The target is a DUF2867 domain-containing protein from Xenorhabdus: MKNVADGNLILPLTSLFSLYRGYAVTFLGIVNSKEHKTWKHPTPFLPCFHFYEIHESKPIKVSSEEIIHTVKDFETPDDLLIKILLAIRNAPDYFLNRIKRKNRNHEFGLKTFTVLNENSHEISMGLTGRFWQMDLGIIKQPNLESFIHFDDNKSAKLVLRFFVKEHLDGYRSLVTETFVFCPTNNIKKIFTLYWLIIRPASGFIRKRMLSAIINKLKNKYA

The starting design is a 65-residue minibinder: MEEIRAFMREAERSARAVLKIYKALKASGDLTPEMEEAVKNLFRLYRGYSAAAQKFIEEEEKKAQ

Computed backbone of the complex, before any changes:
Amino acid sequence: MKNVADGNLILPLTSLFSLYRGYAVTFLGIVNSKEHKTWKHPTPFLPCFHFYEIHESKPIKVSSEEIIHTVKDFETPDDLLIKILLAIRNAPDYFLNRIKRKNRNHEFGLKTFTVLNENSHEISMGLTGRFWQMDLGIIKQPNLESFIHFDDNKSAKLVLRFFVKEHLDGYRSLVTETFVFCPTNNIKKIFTLYWLIIRPASGFIRKRMLSAIINKLKNKYA
Amino acid sequence: MEEIRAFMREAERSARAVLKIYKALKASGDLTPEMEEAVKNLFRLYRGYSAAAQKFIEEEEKKAQ
Repeated sequence: MKNVADGNLILPLTSLFSLYRGYAVTFLGIVNSKEHKTWKHPTPFLPCFHFYEIHESKPIKVSSEEIIHTVKDFETPDDLLIKILLAIRNAPDYFLNRIKRKNRNHEFGLKTFTVLNENSHEISMGLTGRFWQMDLGIIKQPNLESFIHFDDNKSAKLVLRFFVKEHLDGYRSLVTETFVFCPTNNIKKIFTLYWLIIRPASGFIRKRMLSAIINKLKNKYA
Repeated sequence: MEEIRAFMREAERSARAVLKIYKALKASGDLTPEMEEAVKNLFRLYRGYSAAAQKFIEEEEKKAQ
């Protein structure tokens, strides 16, 4: 989706878009309706999606079952920077102005998500909320059916998908995908601003998380 | 260390883009109260990320001495 006349605020990022035209990944992870209609492997757990992000680990010689098992049991890594960045997302005013943080109403991590499906090579998890708000507005869904049917016309729905990509000689990599559905155009506009700010931090955290998972697997089997 | 610096550069570009969009929406009268609150929260978030990253870089550089 472009609202661009030449010289628009998105112009520097449009240069990157020109470089990546024709690729599966959209400009800055913003998905228009044409791209959605031709999406090769969309998540089945959203009616459509407006935002997308993908990251891939380095390959490792470990079975897909072991990789997925490690993802399921993975807790926030012992990485101080990741913990601080996640804490800032939850309570930015407290972190900027204080040495100690107050208790928060919501825990954040992979265990906050609702498992939607899983097998030996794939796991998908869902989360609903108003992530652009200070308190994140997370609404925990107890199960798949609750997630599928949830529609309060105010909250975004996010699907985080992990799957194993096969390579040569028994090597596999872990791929993580994020799909986001916004229920109204107003929410989509707000989420676009949020997405622009959060995307660098989200990408950085995701890459370090993938590295941590791979290192855990290497220490166990390599 | 370069990974963290690259993150800071990307975050700054994003913050500048959001600021430009915010100013345009404000000038055109299209800025809703919910959008304005979200933008204020987003700038607080950006400042927190930038401060944390800068502090981490300073701590790591001190260890390398």

The site is largely helical and hydrophobic. Binder helix 1 runs along target L193, L196, I197, P200 and F204. Helix 2 shares part of that stretch and also reaches target L81, L85, I88 and R89, plus a loop bearing W132 and M134.

All structures and changes in binding here come from computation, not experiment. Each round mutates the baseline, the best design so far, and is compared with it.

## Round 1: K20W + A52D

With K20W + A52D the modelled interface deteriorates, so neither mutation is kept. Position 20, in helix 1, has no stable target contact as lysine or tryptophan. A52, in helix 2, grazes target L81, I84, L85 and I88, and aspartate loses even that. Binder L45 and Y49 also lose some packing. A charge beside this nonpolar patch is a plausible cause, but the two mutations cannot be separated.

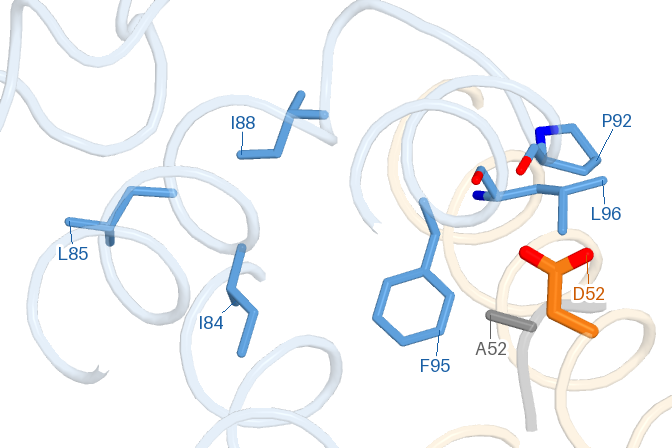
A52D, with the old side chain in gray, the new in orange, and target residues including I84, L85 and I88 in blue. Each close-up shows one of several predicted models, with close polar atoms joined by dashes; the text goes by what most predictions agree on, which may be fewer bonds.

## Round 2: L42N

L42N is predicted to be harmless but no help, and the baseline stands. The helix 2 leucine lies against target L193, Y194 and I197. Asparagine keeps the I197 contact and hydrogen-bonds to the L193 backbone, which may offset the lost hydrophobic packing.

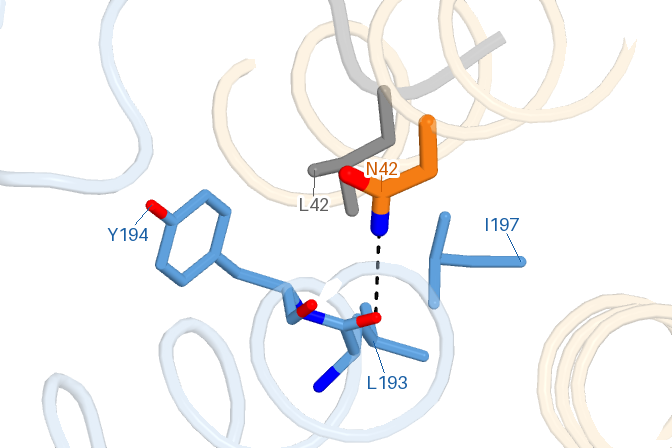
L42N beside target L193, Y194 and I197.

## Round 3: Y49W

Y49W is predicted to strengthen binding and enters the baseline. Tyrosine at this helix 2 position nestles among target L85, I88, I198 and A201. Tryptophan retains those neighbors, reaches R89 and hydrogen-bonds to the L85 backbone. The larger indole probably fills this hydrophobic space better while offering its NH as a donor.

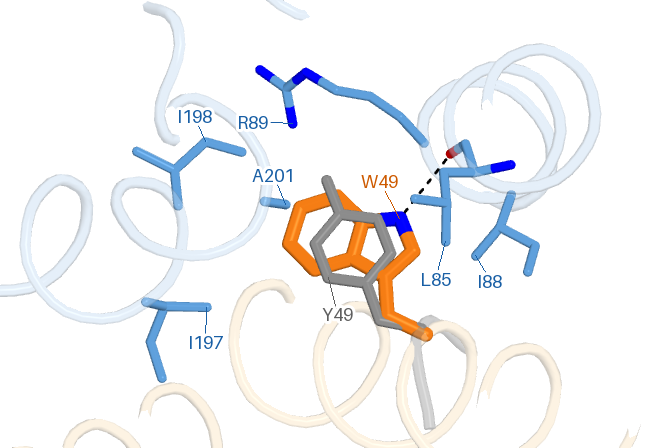
Y49W among target L85, I88, R89, I198 and A201.

## Round 4: R44Y

R44Y gives a much poorer predicted binder and is discarded. The helix 2 arginine rests on target P92, while tyrosine touches both P92 and M134. On helix 1, F7 gains target L85 and A11 loses target P200. The rigid ring may shift how the binder sits, though the contacts do not explain so large a penalty.

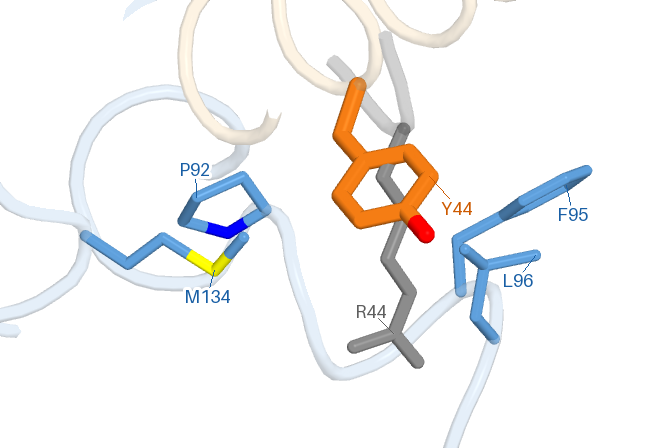
R44Y near target P92, F95, L96 and M134.

## Round 5: I21T + W49S

I21T + W49S is predicted to weaken binding greatly, and both mutations are dropped. In the baseline, I21 on helix 1 meets target L193, and W49 bridges the target helices carrying L85 and I198. The mutant cannot be placed reliably, so its contacts are unknown. Both changes trade hydrophobic surface for a small polar group. Losing the indole is a likely cause, but I21T may contribute.

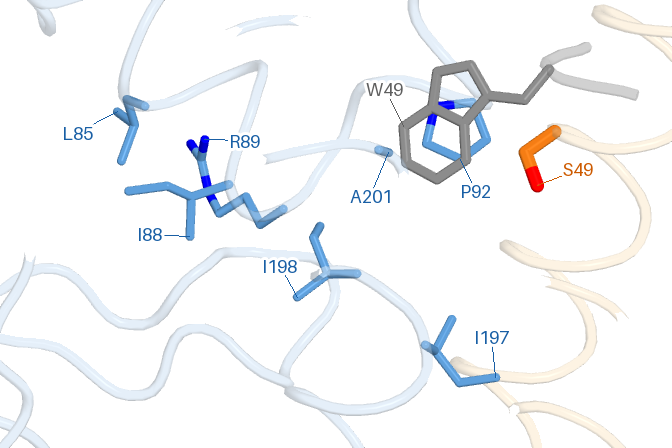
W49S with target L85, I88, R89, I198 and A201.

## Round 6: F7Y

The modelled interface improves with F7Y, which is carried forward. Either ring at this helix 1 position lies against target P200, A201 and F204, and binder A11 actually loses its contact with P200. Tyrosine preserves the aromatic packing, but its hydroxyl has no evident partner, leaving the gain unexplained.

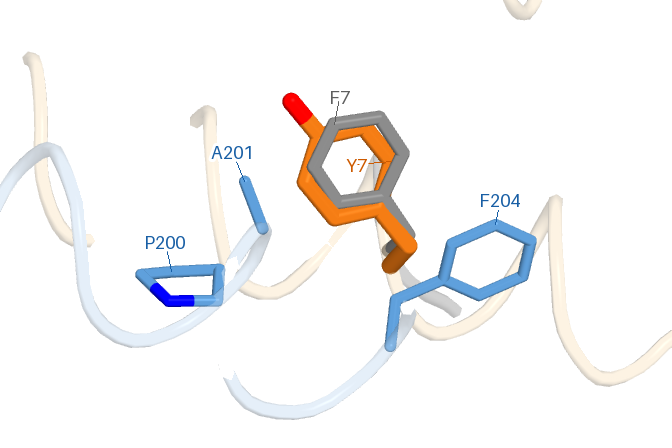
F7Y beside target P200, A201 and F204.

## Round 7: A15Y

A15Y leaves predicted binding about where it was and is not adopted. Alanine and tyrosine alike only brush target I197 from helix 1, while binder M35 trades target K189 for L193. The added bulk apparently finds little surface to cover.

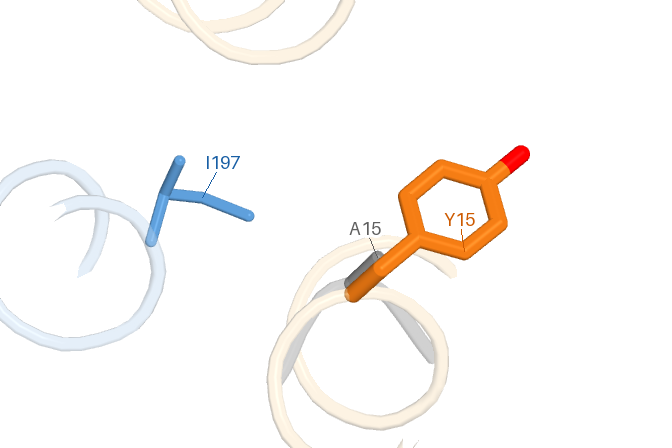
A15Y near target I197.

## Round 8: Y7V

Y7V is predicted to be very harmful, so tyrosine stays. Valine still touches target P200 and F204 but no longer reaches A201. Despite some new packing elsewhere, binder E3 loses its salt bridge to target R208, and binder E34 and A38 lose contacts with target W132. Since phenylalanine and tyrosine both fare better, a broad ring here probably helps seat the whole binder.

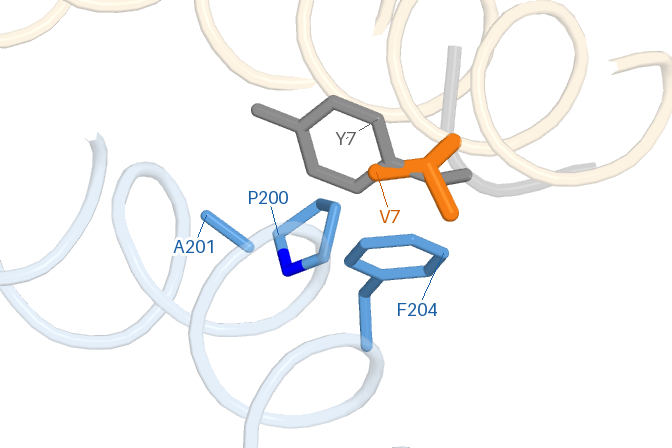
Y7V with target P200, A201 and F204.

## Round 9: N41V

N41V makes a poorer predicted binder and is set aside. From helix 2, asparagine touches target M134 and hydrogen-bonds to the W132 backbone. Valine keeps the M134 contact but has no polar group for that bond. This loss seems to outweigh the renewed contact of binder A11 with target P200.

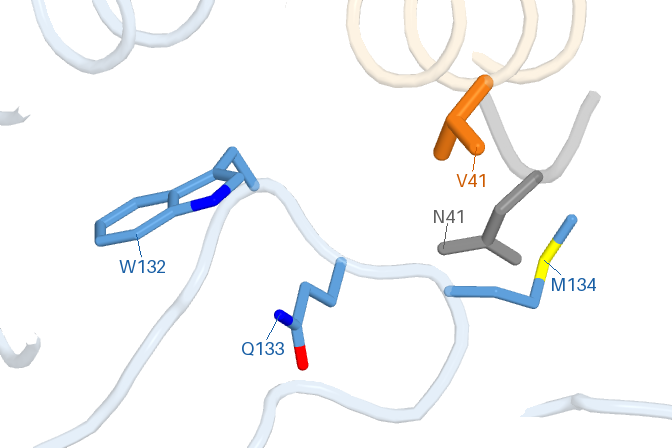
N41V beside target W132, Q133 and M134.

## Round 10: I4K

I4K is predicted to be neutral, and the baseline keeps isoleucine. Both side chains, near the start of helix 1, contact target L81 and F204, lysine presumably through its hydrocarbon stem. Its positive charge sits close to target R208, a repulsion that extra packing by binder E3 and F56 may balance.

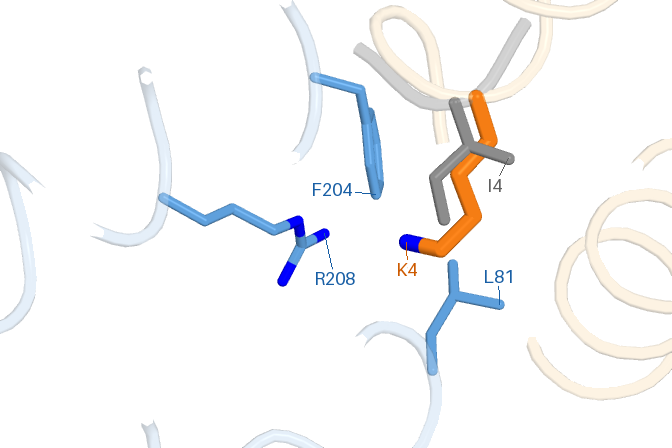
I4K near target L81, F204 and R208.

## Round 11: L42P

The modelled interface is about as good with L42P, which is not retained. Proline keeps target Y194 and I197 but loses L193. Other contacts rearrange: binder S14 loses its hydrogen bond to target L196, and binder M35 replaces I21 against target L193. Proline usually strains a helix, so this tolerance is surprising. Together with L42N, it suggests that leucine's full packing is dispensable here.

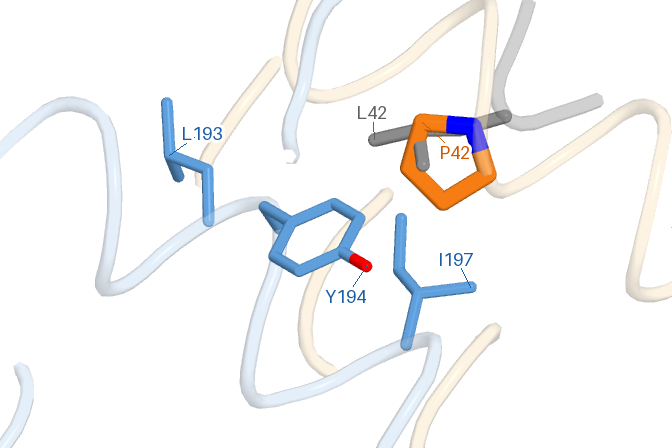
L42P with target L193, Y194 and I197.

## Round 12: E3D + V18Y

E3D + V18Y is predicted to be helpful, and both helix 1 mutations join the baseline. The shorter aspartate preserves the salt bridge to target R208 and adds contact with F204. Tyrosine keeps valine's partners, target L196 and I197, and extends to L193. Between these positions, binder A11 and S14 settle against target P200, and binder A17 against target L196. The helix appears to lie more snugly, though neither mutation can be credited alone.

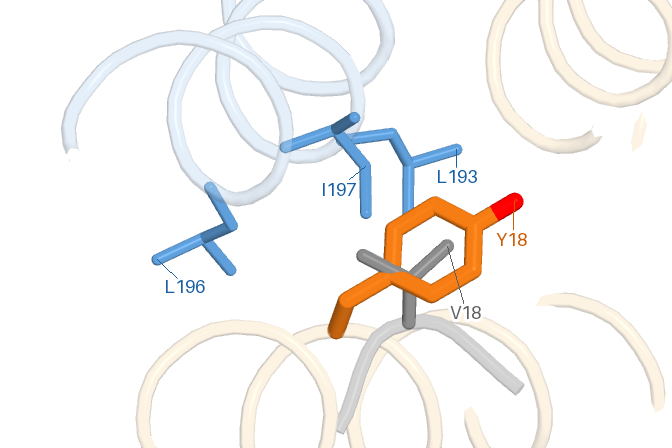
V18Y beside target L193, L196 and I197.

## Round 13: L45E

With L45E the modelled interface deteriorates sharply, so leucine remains. This helix 2 residue lies against target I88 and R89. Glutamate exchanges that packing for a salt bridge to R89, while binder W49 loses contact with R89 and binder F56 with target L80. The ion pair probably cannot repay the lost packing and the cost of drawing a carboxylate out of water.

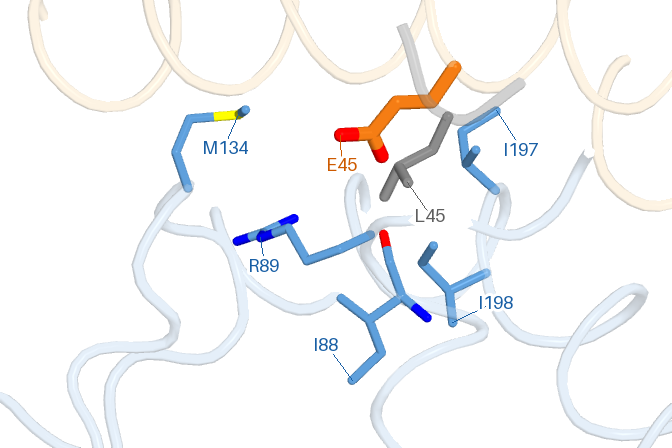
L45E among target I88, R89, M134, I197 and I198.

## Round 14: R44V

R44V has little effect on predicted binding, and the baseline is unchanged. Arginine now hydrogen-bonds to the backbone of target I88 as well as touching P92, whereas valine makes no lasting contact. Those interactions appear to add little, which suggests that the R44Y penalty comes from introducing the ring more than from removing arginine.

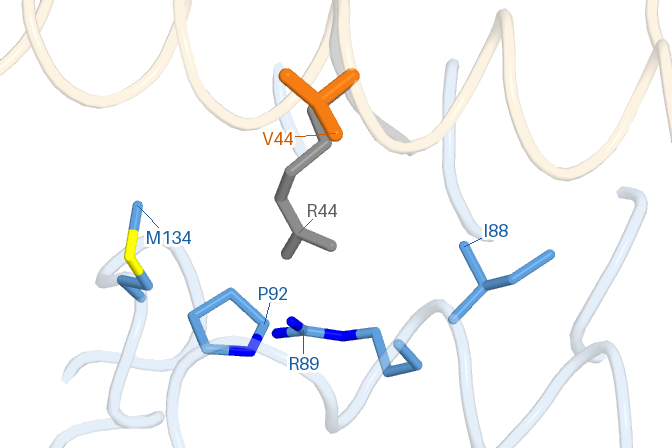
R44V near target I88, R89, P92 and M134.

## Round 15: L25Y + E34S

L25Y + E34S yields a comparable predicted binder and is not carried forward. On helix 1, tyrosine keeps leucine's contacts with target K189 and L193 and adds a hydrogen bond to the K189 backbone. On helix 2, serine loses glutamate's hydrogen bond to target W132 and only skims I190. A gain and a loss may cancel, or both may be minor.

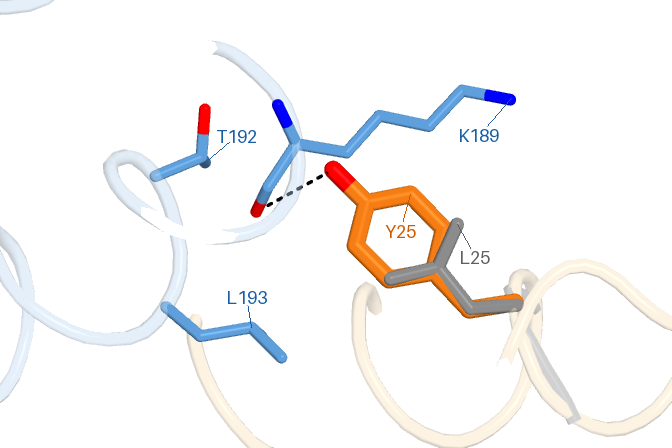
L25Y beside target K189, T192 and L193.

## The resulting design

The best design carries E3D + F7Y + V18Y + Y49W and is a far better predicted binder than the starting one: MEDIRAYMREAERSARAYLKIYKALKASGDLTPEMEEAVKNLFRLYRGWSAAAQKFIEEEEKKAQ

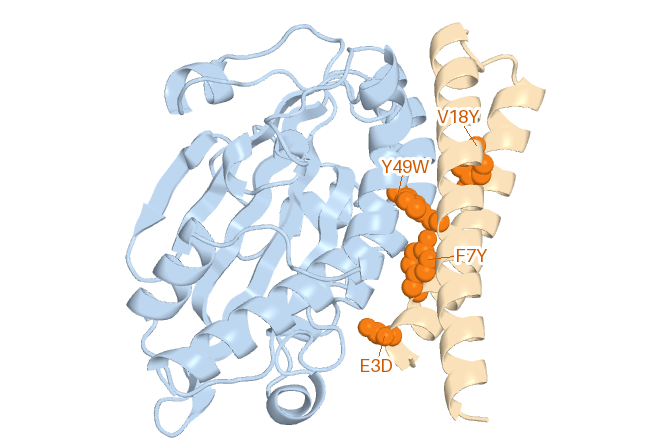
The final complex, with the target in pale blue, the binder in pale orange and the side chains that differ from the start as orange spheres.

## What this target wants

The predictions favor large nonpolar side chains against the target's hydrophobic helices. Binder position 49 does best with tryptophan, spanning target L85, I88, R89, I198 and A201, and neighboring position 45 strongly prefers leucine to glutamate. Position 7 favors an aromatic ring, tyrosine over phenylalanine, against target P200, A201 and F204.

Selected polar contacts complement this packing. Asparagine at binder position 41 is preferred to valine, probably for its bond to the target W132 backbone. Binder D3, paired with target R208, and binder Y18, across target L193, L196 and I197, are favored as a combination. Positions 4, 15 and 42 accept the substitutions tried without predicted gain.

The predictions argue against shrinking position 7, placing an acid at 45 or putting tyrosine at 44, where valine is tolerated. Less certainly, because these changes come in pairs, they disfavor small polar residues at 21 and 49, and aspartate at 52 together with tryptophan at 20.